# A minibinder at the surface of FliS

The target is the flagellar secretion chaperone FliS.

Target sequence: MYQVQDGYSQYKEIDLAARTAAASPLELVLVLFSGLMDELERAKSHIEGRRFEKKAQSINKCIDILNALTSSLEFETGGELVVNLSRLYDHCVYRLYEASGELSAEKIDEVMLILSNLREGWEGLSGKLG

Starting binder sequence: QSPAELVAALLRFQRKAIRELAKGARIVVESRRDDASPEDRREIDRLADELMDALERGDWREAVRLAREILRL

This is the structural model for those sequences.
């Protein structure tokens, strides 16, 4: 039982914030980032193993996930942050096209670094609000 | 960034966001399923059905729980 029975109910405020943040599209975004990082590792493995059809499949999955992330953004009320996120996701998509055509694990690593930094930012926000 | 701006960014997730994130979640689940053992695939399939139902009704907390469980398999 996690209820606080005094006049300063930190449990109540934490529960409200958790339910607001656990409306948790942000937590689902973090899950998508985890899947995306796994798929990028698969793409690098397929390049090394010369499994080029599977590499294309993995990269296409990454691009589709990034496009879903972009499409989930609310541009009407999001301002400059949302526009900047959209452009960063689009940049990642462009770099993945290049990585696929060039068979470049290095460009995949570049995308993974960008996404890792974004995930850290989202994790900080999630923890603050959850 | 002010706390109000961070909260506003979080609250922008709406019905459209649900549908788009569900597309991403399906891809992640399918990819995990493809890597899984036959035994785990059956469990992933059951959890994925529940995940899609939770997303459709907007039960974000349940959807995240299910997605995390799938990723741990």

All structures and binding effects described here are computed, and none has been measured.

## The outer helices

The first variant applies P3R+L71Y to the starting binder, and the predicted direction of binding is downward. Binder Pro3, in helix 1, has no lasting contact with FliS, whereas Arg3 rests against target Leu81. In helix 4, binder Leu71 only grazes target Val31 and Ser34, while Tyr71 lies against Ser34 and hydrogen-bonds to target Asp38.

The binder also moves, bringing its Val7 onto target Leu81 and Trp122 and its Leu10 onto target Gly78. These added contacts do not explain the loss. The starting binder remains the reference, the best design so far, from which each variant is built.

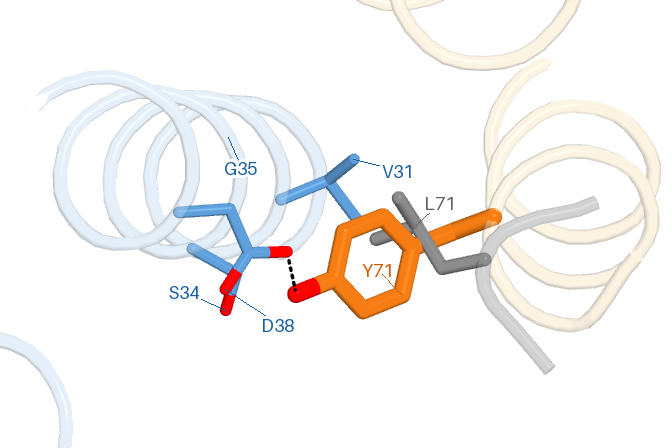
L71Y beside target Val31, Ser34, Gly35 and Asp38, with the old side chain in gray, the new one in orange and target residues in blue. These views use one predicted model apiece and draw its polar contacts as dashes; a bond that most other predictions lack is treated as absent in the text.

Compared with the reference, the binder carrying L6A shows essentially no change in predicted affinity. Neither leucine nor alanine at this helix 1 position engages FliS consistently, so the shorter side chain presumably has little to lose. The mutation is not kept.

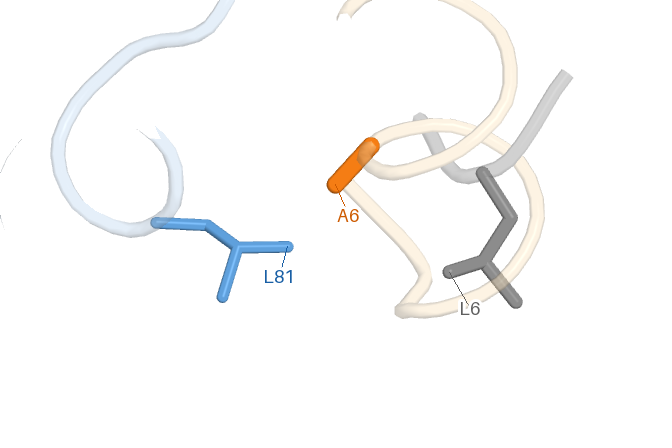
L6A near target Leu81, with the old binder superimposed on the new pose.

## Helix 2 and the adjoining surface

The expectation for G24D+R32V is that it weakens binding greatly. Both positions lie in helix 2, where binder Gly24 brushes target Leu32, Ile65 and Ala68, and binder Arg32 has no regular partner. The variant cannot be placed reliably on FliS, so its contacts are unknown.

Glycine lets a helix approach another surface closely, and aspartate would push both bulk and charge into this nonpolar patch. That is the likelier cause, although R32V may contribute. The reference stands.

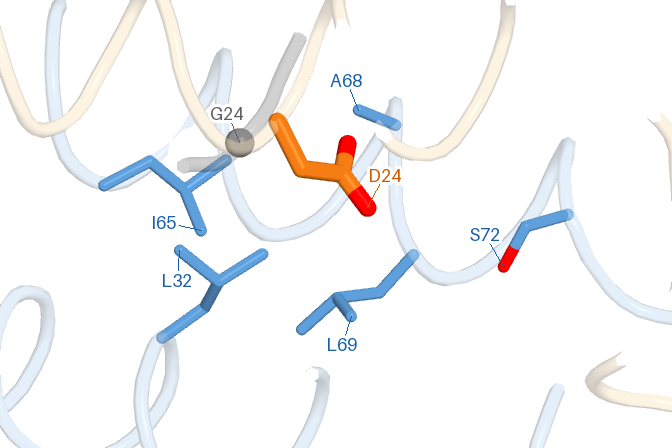
G24D with target Leu32, Ile65, Ala68, Leu69 and Ser72.

When S31L is applied, the hold on FliS is predicted to weaken. Binder Ser31, further along helix 2, hydrogen-bonds to target Glu39 and Arg42, and with leucine there the binding geometry becomes uncertain. Leucine has no hydroxyl to offer these charged groups and may hinder their access to water. This single mutation suggests that the site suits a small polar residue, and serine stays.

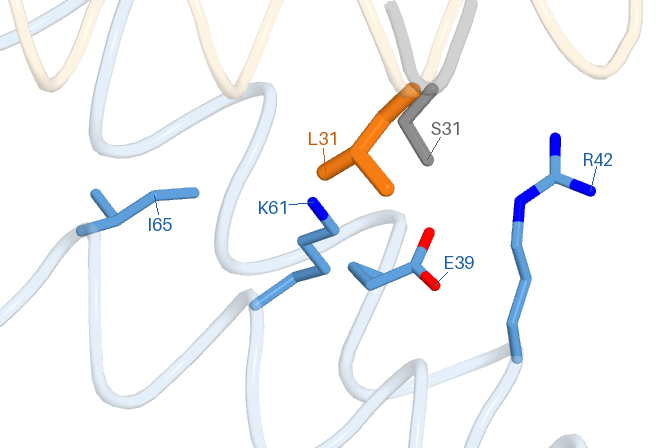
S31L with target Glu39, Arg42, Lys61 and Ile65.

Applied to the reference, L21F+I27M strongly disfavors modelled binding. In helix 2, binder Leu21 sits against target Leu28, Val29 and Ser72, while binder Ile27 lies along target Lys61, Asp64 and Ile65. No dependable arrangement emerges for the variant, which is dropped. Both replacements are hydrophobic, so shape is the probable difficulty: a rigid ring may not fit the leucine's space, and flexible methionine may be a poor substitute for branched isoleucine.

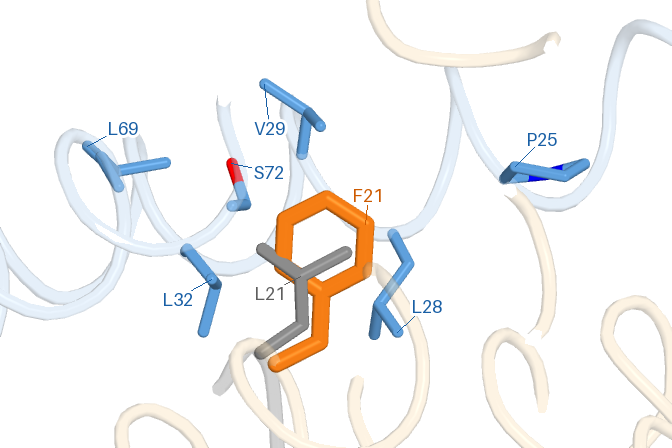
L21F among target Pro25, Leu28, Val29, Leu32, Leu69 and Ser72.

If R32M+A67G is introduced, the computed verdict is impaired binding. Met32 just reaches target Arg42, where binder Arg32 had no settled contact. In helix 4, binder Ala67 rests on target Val31, a contact that fades with glycine. The binder changes position, and its Val28 loses target Leu32.

Glycine removes a methyl group from the interface and tends to destabilize helices. Either effect could matter, though the two mutations are not tested apart. Neither is retained.

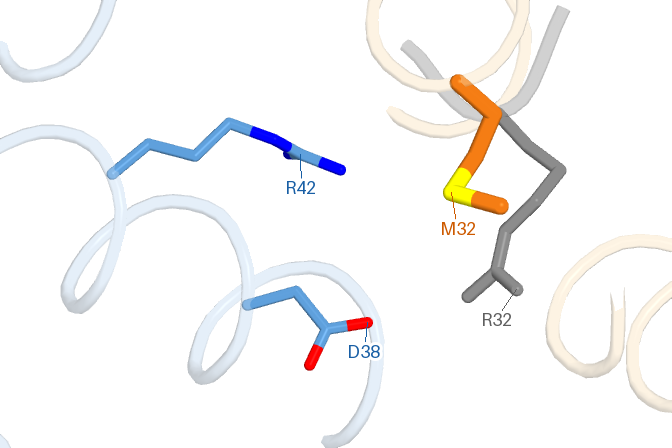
R32M near target Asp38 and Arg42.

For A67R+R68F, the predicted direction of binding is steeply downward. The pair replaces both the small binder residue facing target Val31 and binder Arg68, which forms a salt bridge with target Glu27. The resulting complex is too uncertain for its contacts to be read. Plausibly, arginine is too long and polar for the alanine's place, and phenylalanine cannot pair with a carboxylate. The reference is unchanged.

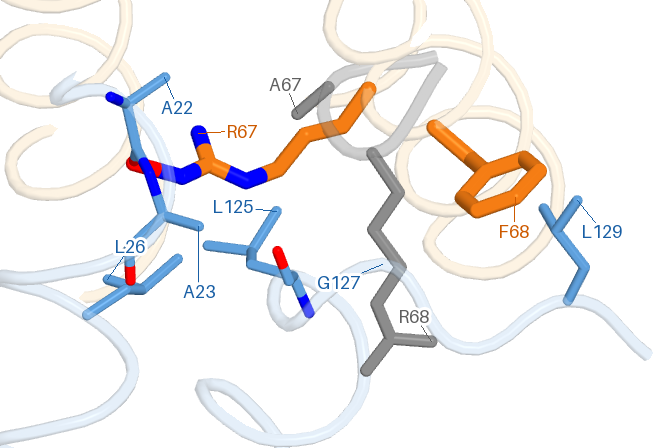
A67R+R68F with target Ala22, Ala23, Leu26, Leu125, Gly127 and Leu129, the old binder overlaid on the new pose.

Relative to the reference, the binder carrying A9Y+L21H shows a large loss of predicted affinity. Binder Ala9, in helix 1, has no stable contact to give up, but binder Leu21 again surrenders its place against target Leu28, Val29 and Ser72. The variant finds no convincing placement and is set aside. A polar imidazole is probably a poor match for this largely aliphatic patch, although an effect of the tyrosine cannot be excluded.

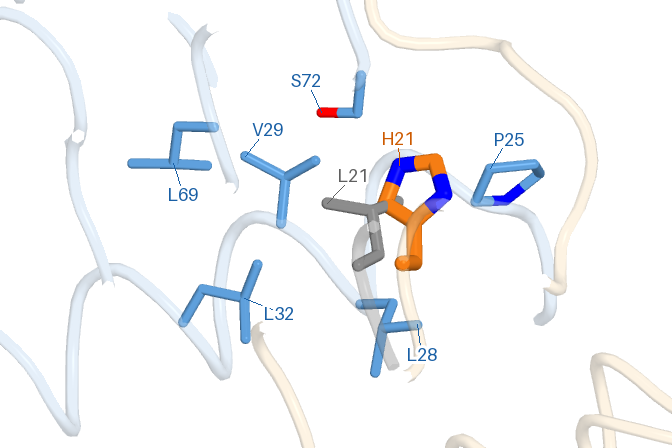
L21H among target Pro25, Leu28, Val29, Leu32, Leu69 and Ser72.

## The periphery of helices 2 and 3

Q14R+M52F is expected to strengthen binding. Binder position 14, in helix 2, and position 52, in helix 3, make no persistent contact with FliS before or after mutation, so direct contacts do not explain the gain. Altered charge or internal packing might be responsible, and neither mutation can be credited alone. Both are carried forward in the new reference.

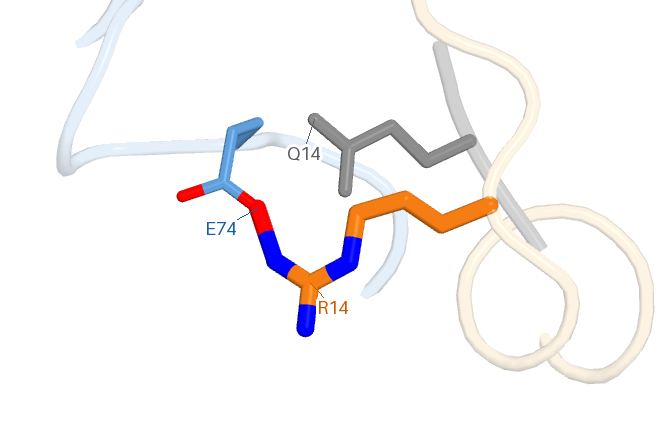
Q14R with target Glu74.

## The faces of helices 1 and 2

When A4L+L21A is applied, modelled binding weakens sharply. Binder position 4, in helix 1, stays disengaged with either side chain. In the current reference, binder Leu21 reaches target Leu28, Val29, Leu32, Leu69 and Ser72, of which Ala21 keeps only Leu28. The likely cost is an underfilled hydrophobic pocket, since a methyl group cannot span the space that leucine occupies. The pair is discarded.

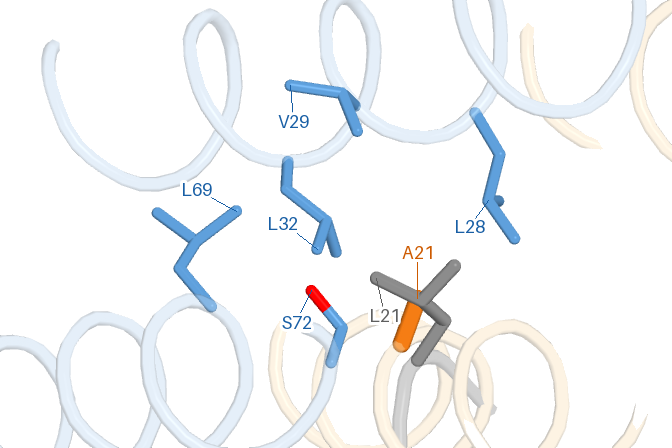
L21A with target Leu28, Val29, Leu32, Leu69 and Ser72.

Applied to the reference, V7L+L21M is predicted to disfavor binding. In helix 1, binder Val7 leans on target Ile14, whereas Leu7 only skims target Ala17. Binder Met21 keeps target Leu28, Val29 and Leu32 and adds Pro25, but gives up Leu69 and Ser72. Binder Ala17 also parts from target Ser72.

The loss is milder than in the variants with phenylalanine, histidine or alanine at position 21, consistent with methionine being the closest mimic of leucine. Each of these variants carries a second mutation, however, so the comparison is only suggestive. The reference is retained.

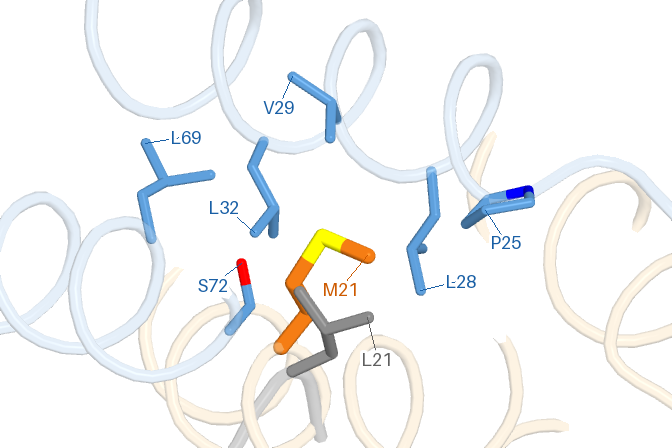
L21M among target Pro25, Leu28, Val29, Leu32, Leu69 and Ser72.

If I27Q is introduced, the predicted result is impaired binding. Binder Gln27 still meets target Asp64 and Ile65 but loses the isoleucine's contact with target Lys61, and binder Ala17 again separates from target Ser72. Charged neighbors do not necessarily call for a polar partner: lysine has a long hydrocarbon stem, which together with Ile65 probably offers a surface better matched by isoleucine. Ile27 stays.

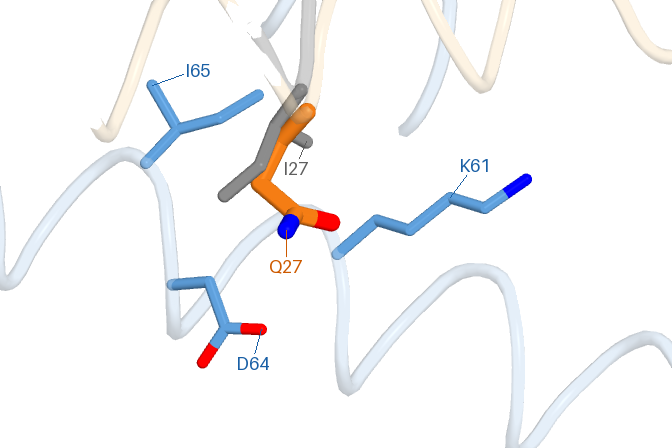
I27Q beside target Lys61, Asp64 and Ile65.

The expectation for V7A+A17G is that it leaves binding about the same. Binder residue 7 exchanges target Ile14 for Leu129, while in helix 2 Gly17 keeps only a trace of the alanine's contact with target Ser72. The binder settles differently, with its Pro3 against target Lys128 and its Leu6 against target Leu125. Gains along helix 1 may offset what the smaller side chains give up. The variant is not adopted.

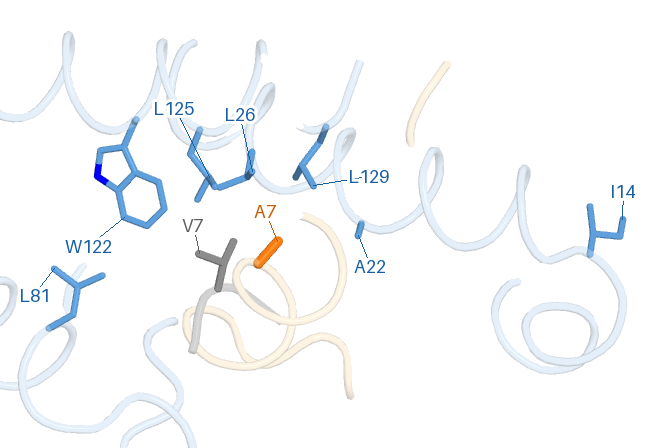
V7A with target Ile14, Ala22, Leu26, Leu81, Trp122, Leu125 and Leu129.

## The target surface from Ser24 to Leu32

When A25K+W60I is applied, binding is predicted to weaken greatly. Binder Ala25, in helix 2, makes only glancing contact with target Leu32. Lys25 extends across target Leu28, Val31 and Leu32 and hydrogen-bonds to the backbone of Leu28. In helix 4, binder Trp60 rests on target Ser24, and Ile60 meets both Ser24 and Leu28.

The extra contacts may conceal a penalty, because drawing a charged amine out of water onto a nonpolar surface often costs more than a hydrogen bond returns. The branched isoleucine could also fit poorly. Neither mutation is kept.

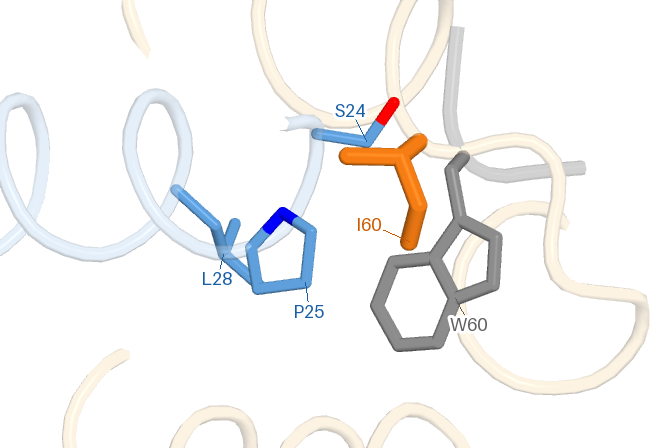
W60I beside target Ser24, Pro25 and Leu28.

Applied to the reference, A25M+W60A strongly favors predicted binding. Binder Met25 lies against target Val31 and Leu32, a surface that alanine scarcely reached. Binder Ala60 only brushes target Ser24 and Leu28, and binder Leu55, in helix 3, gains a contact with that same leucine.

Methionine offers reach similar to lysine's without the charge, which should suit this hydrophobic patch, and removing the bulky indole may let the helices sit closer. Because this variant differs from the preceding one at both positions, the contributions cannot be separated. It becomes the reference.

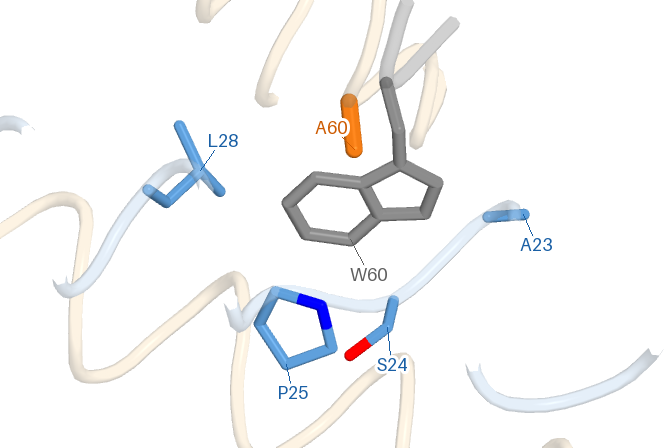
W60A beside target Ala23, Ser24, Pro25 and Leu28.

## The loop between helices 1 and 2

If L11F is introduced, the computed verdict is improved binding. Binder Leu11 has no sustained contact with FliS, whereas Phe11 nestles among target Pro25, Val29, Ser72, Leu73 and Trp122. The binder readjusts, placing its Pro3 on target Lys128, its Leu6 on target Leu81 and its Val7 on target Ala22.

Here the gain belongs to a single mutation. The broad aromatic ring probably anchors the loop in a mostly nonpolar hollow and helps seat helix 1. L11F is kept.

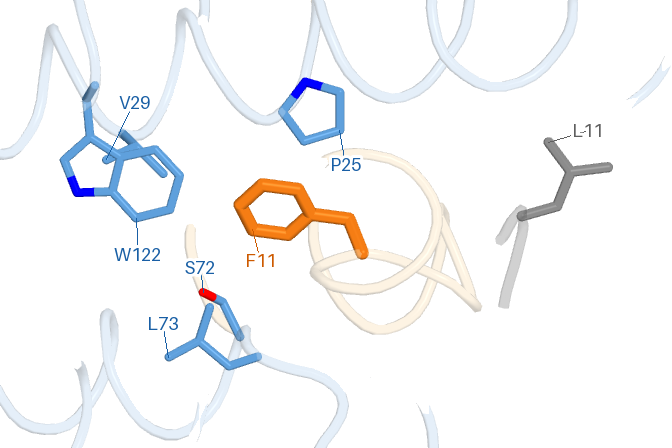
L11F among target Pro25, Val29, Ser72, Leu73 and Trp122, with the old binder superimposed on the new pose.

## The interface as a whole

The best design overall carries L11F+Q14R+A25M+M52F+W60A. It is predicted to bind far better than the starting binder, and its interface is modelled with confidence.

Final binder sequence: QSPAELVAALFRFRRKAIRELAKGMRIVVESRRDDASPEDRREIDRLADELFDALERGDAREAVRLAREILRL

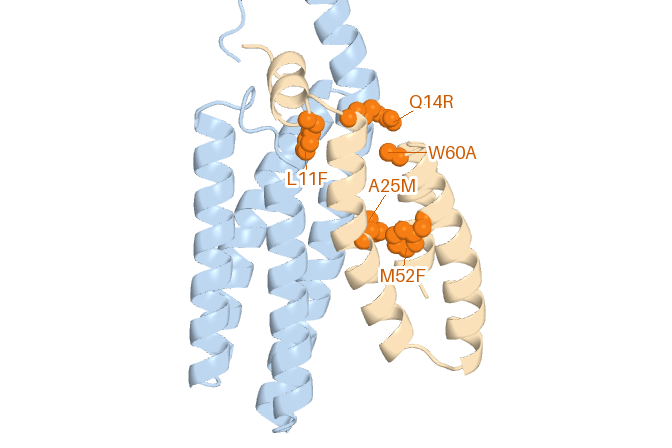
The final complex, with FliS in pale blue, the binder in pale orange and the side chains that differ from the start as orange spheres.

The predictions favor a hydrophobic center fitted to target Pro25, Leu28, Val29, Val31 and Leu32. On the binder, this means an aromatic ring at position 11, leucine at 21, and a long uncharged side chain such as methionine at 25, accompanied by alanine at 60. Binder Leu55 and Val64 also cover target Leu28, while binder Val7 and Leu10 extend the nonpolar contact toward target Trp122, Leu125 and Leu129. At binder position 27, isoleucine is preferred to glutamine.

Around this center, the favored design matches polar groups. Binder Ser31 hydrogen-bonds to target Glu39 and Arg42, and binder Asp34, Asp35 and Arg61 form salt bridges with target Lys61, Arg42 and Glu27, respectively. Binder Arg14 and Phe52 are favored as a pair, for reasons the contacts leave open.

The predictions argue against replacing binder Ser31 with a bulky hydrophobic residue such as leucine. With less certainty, since the evidence comes from paired mutations, they also argue against shrinking or reshaping Leu21, putting glycine at position 67, and placing charge at binder positions 24, 25 or 67, where it would face nonpolar parts of FliS.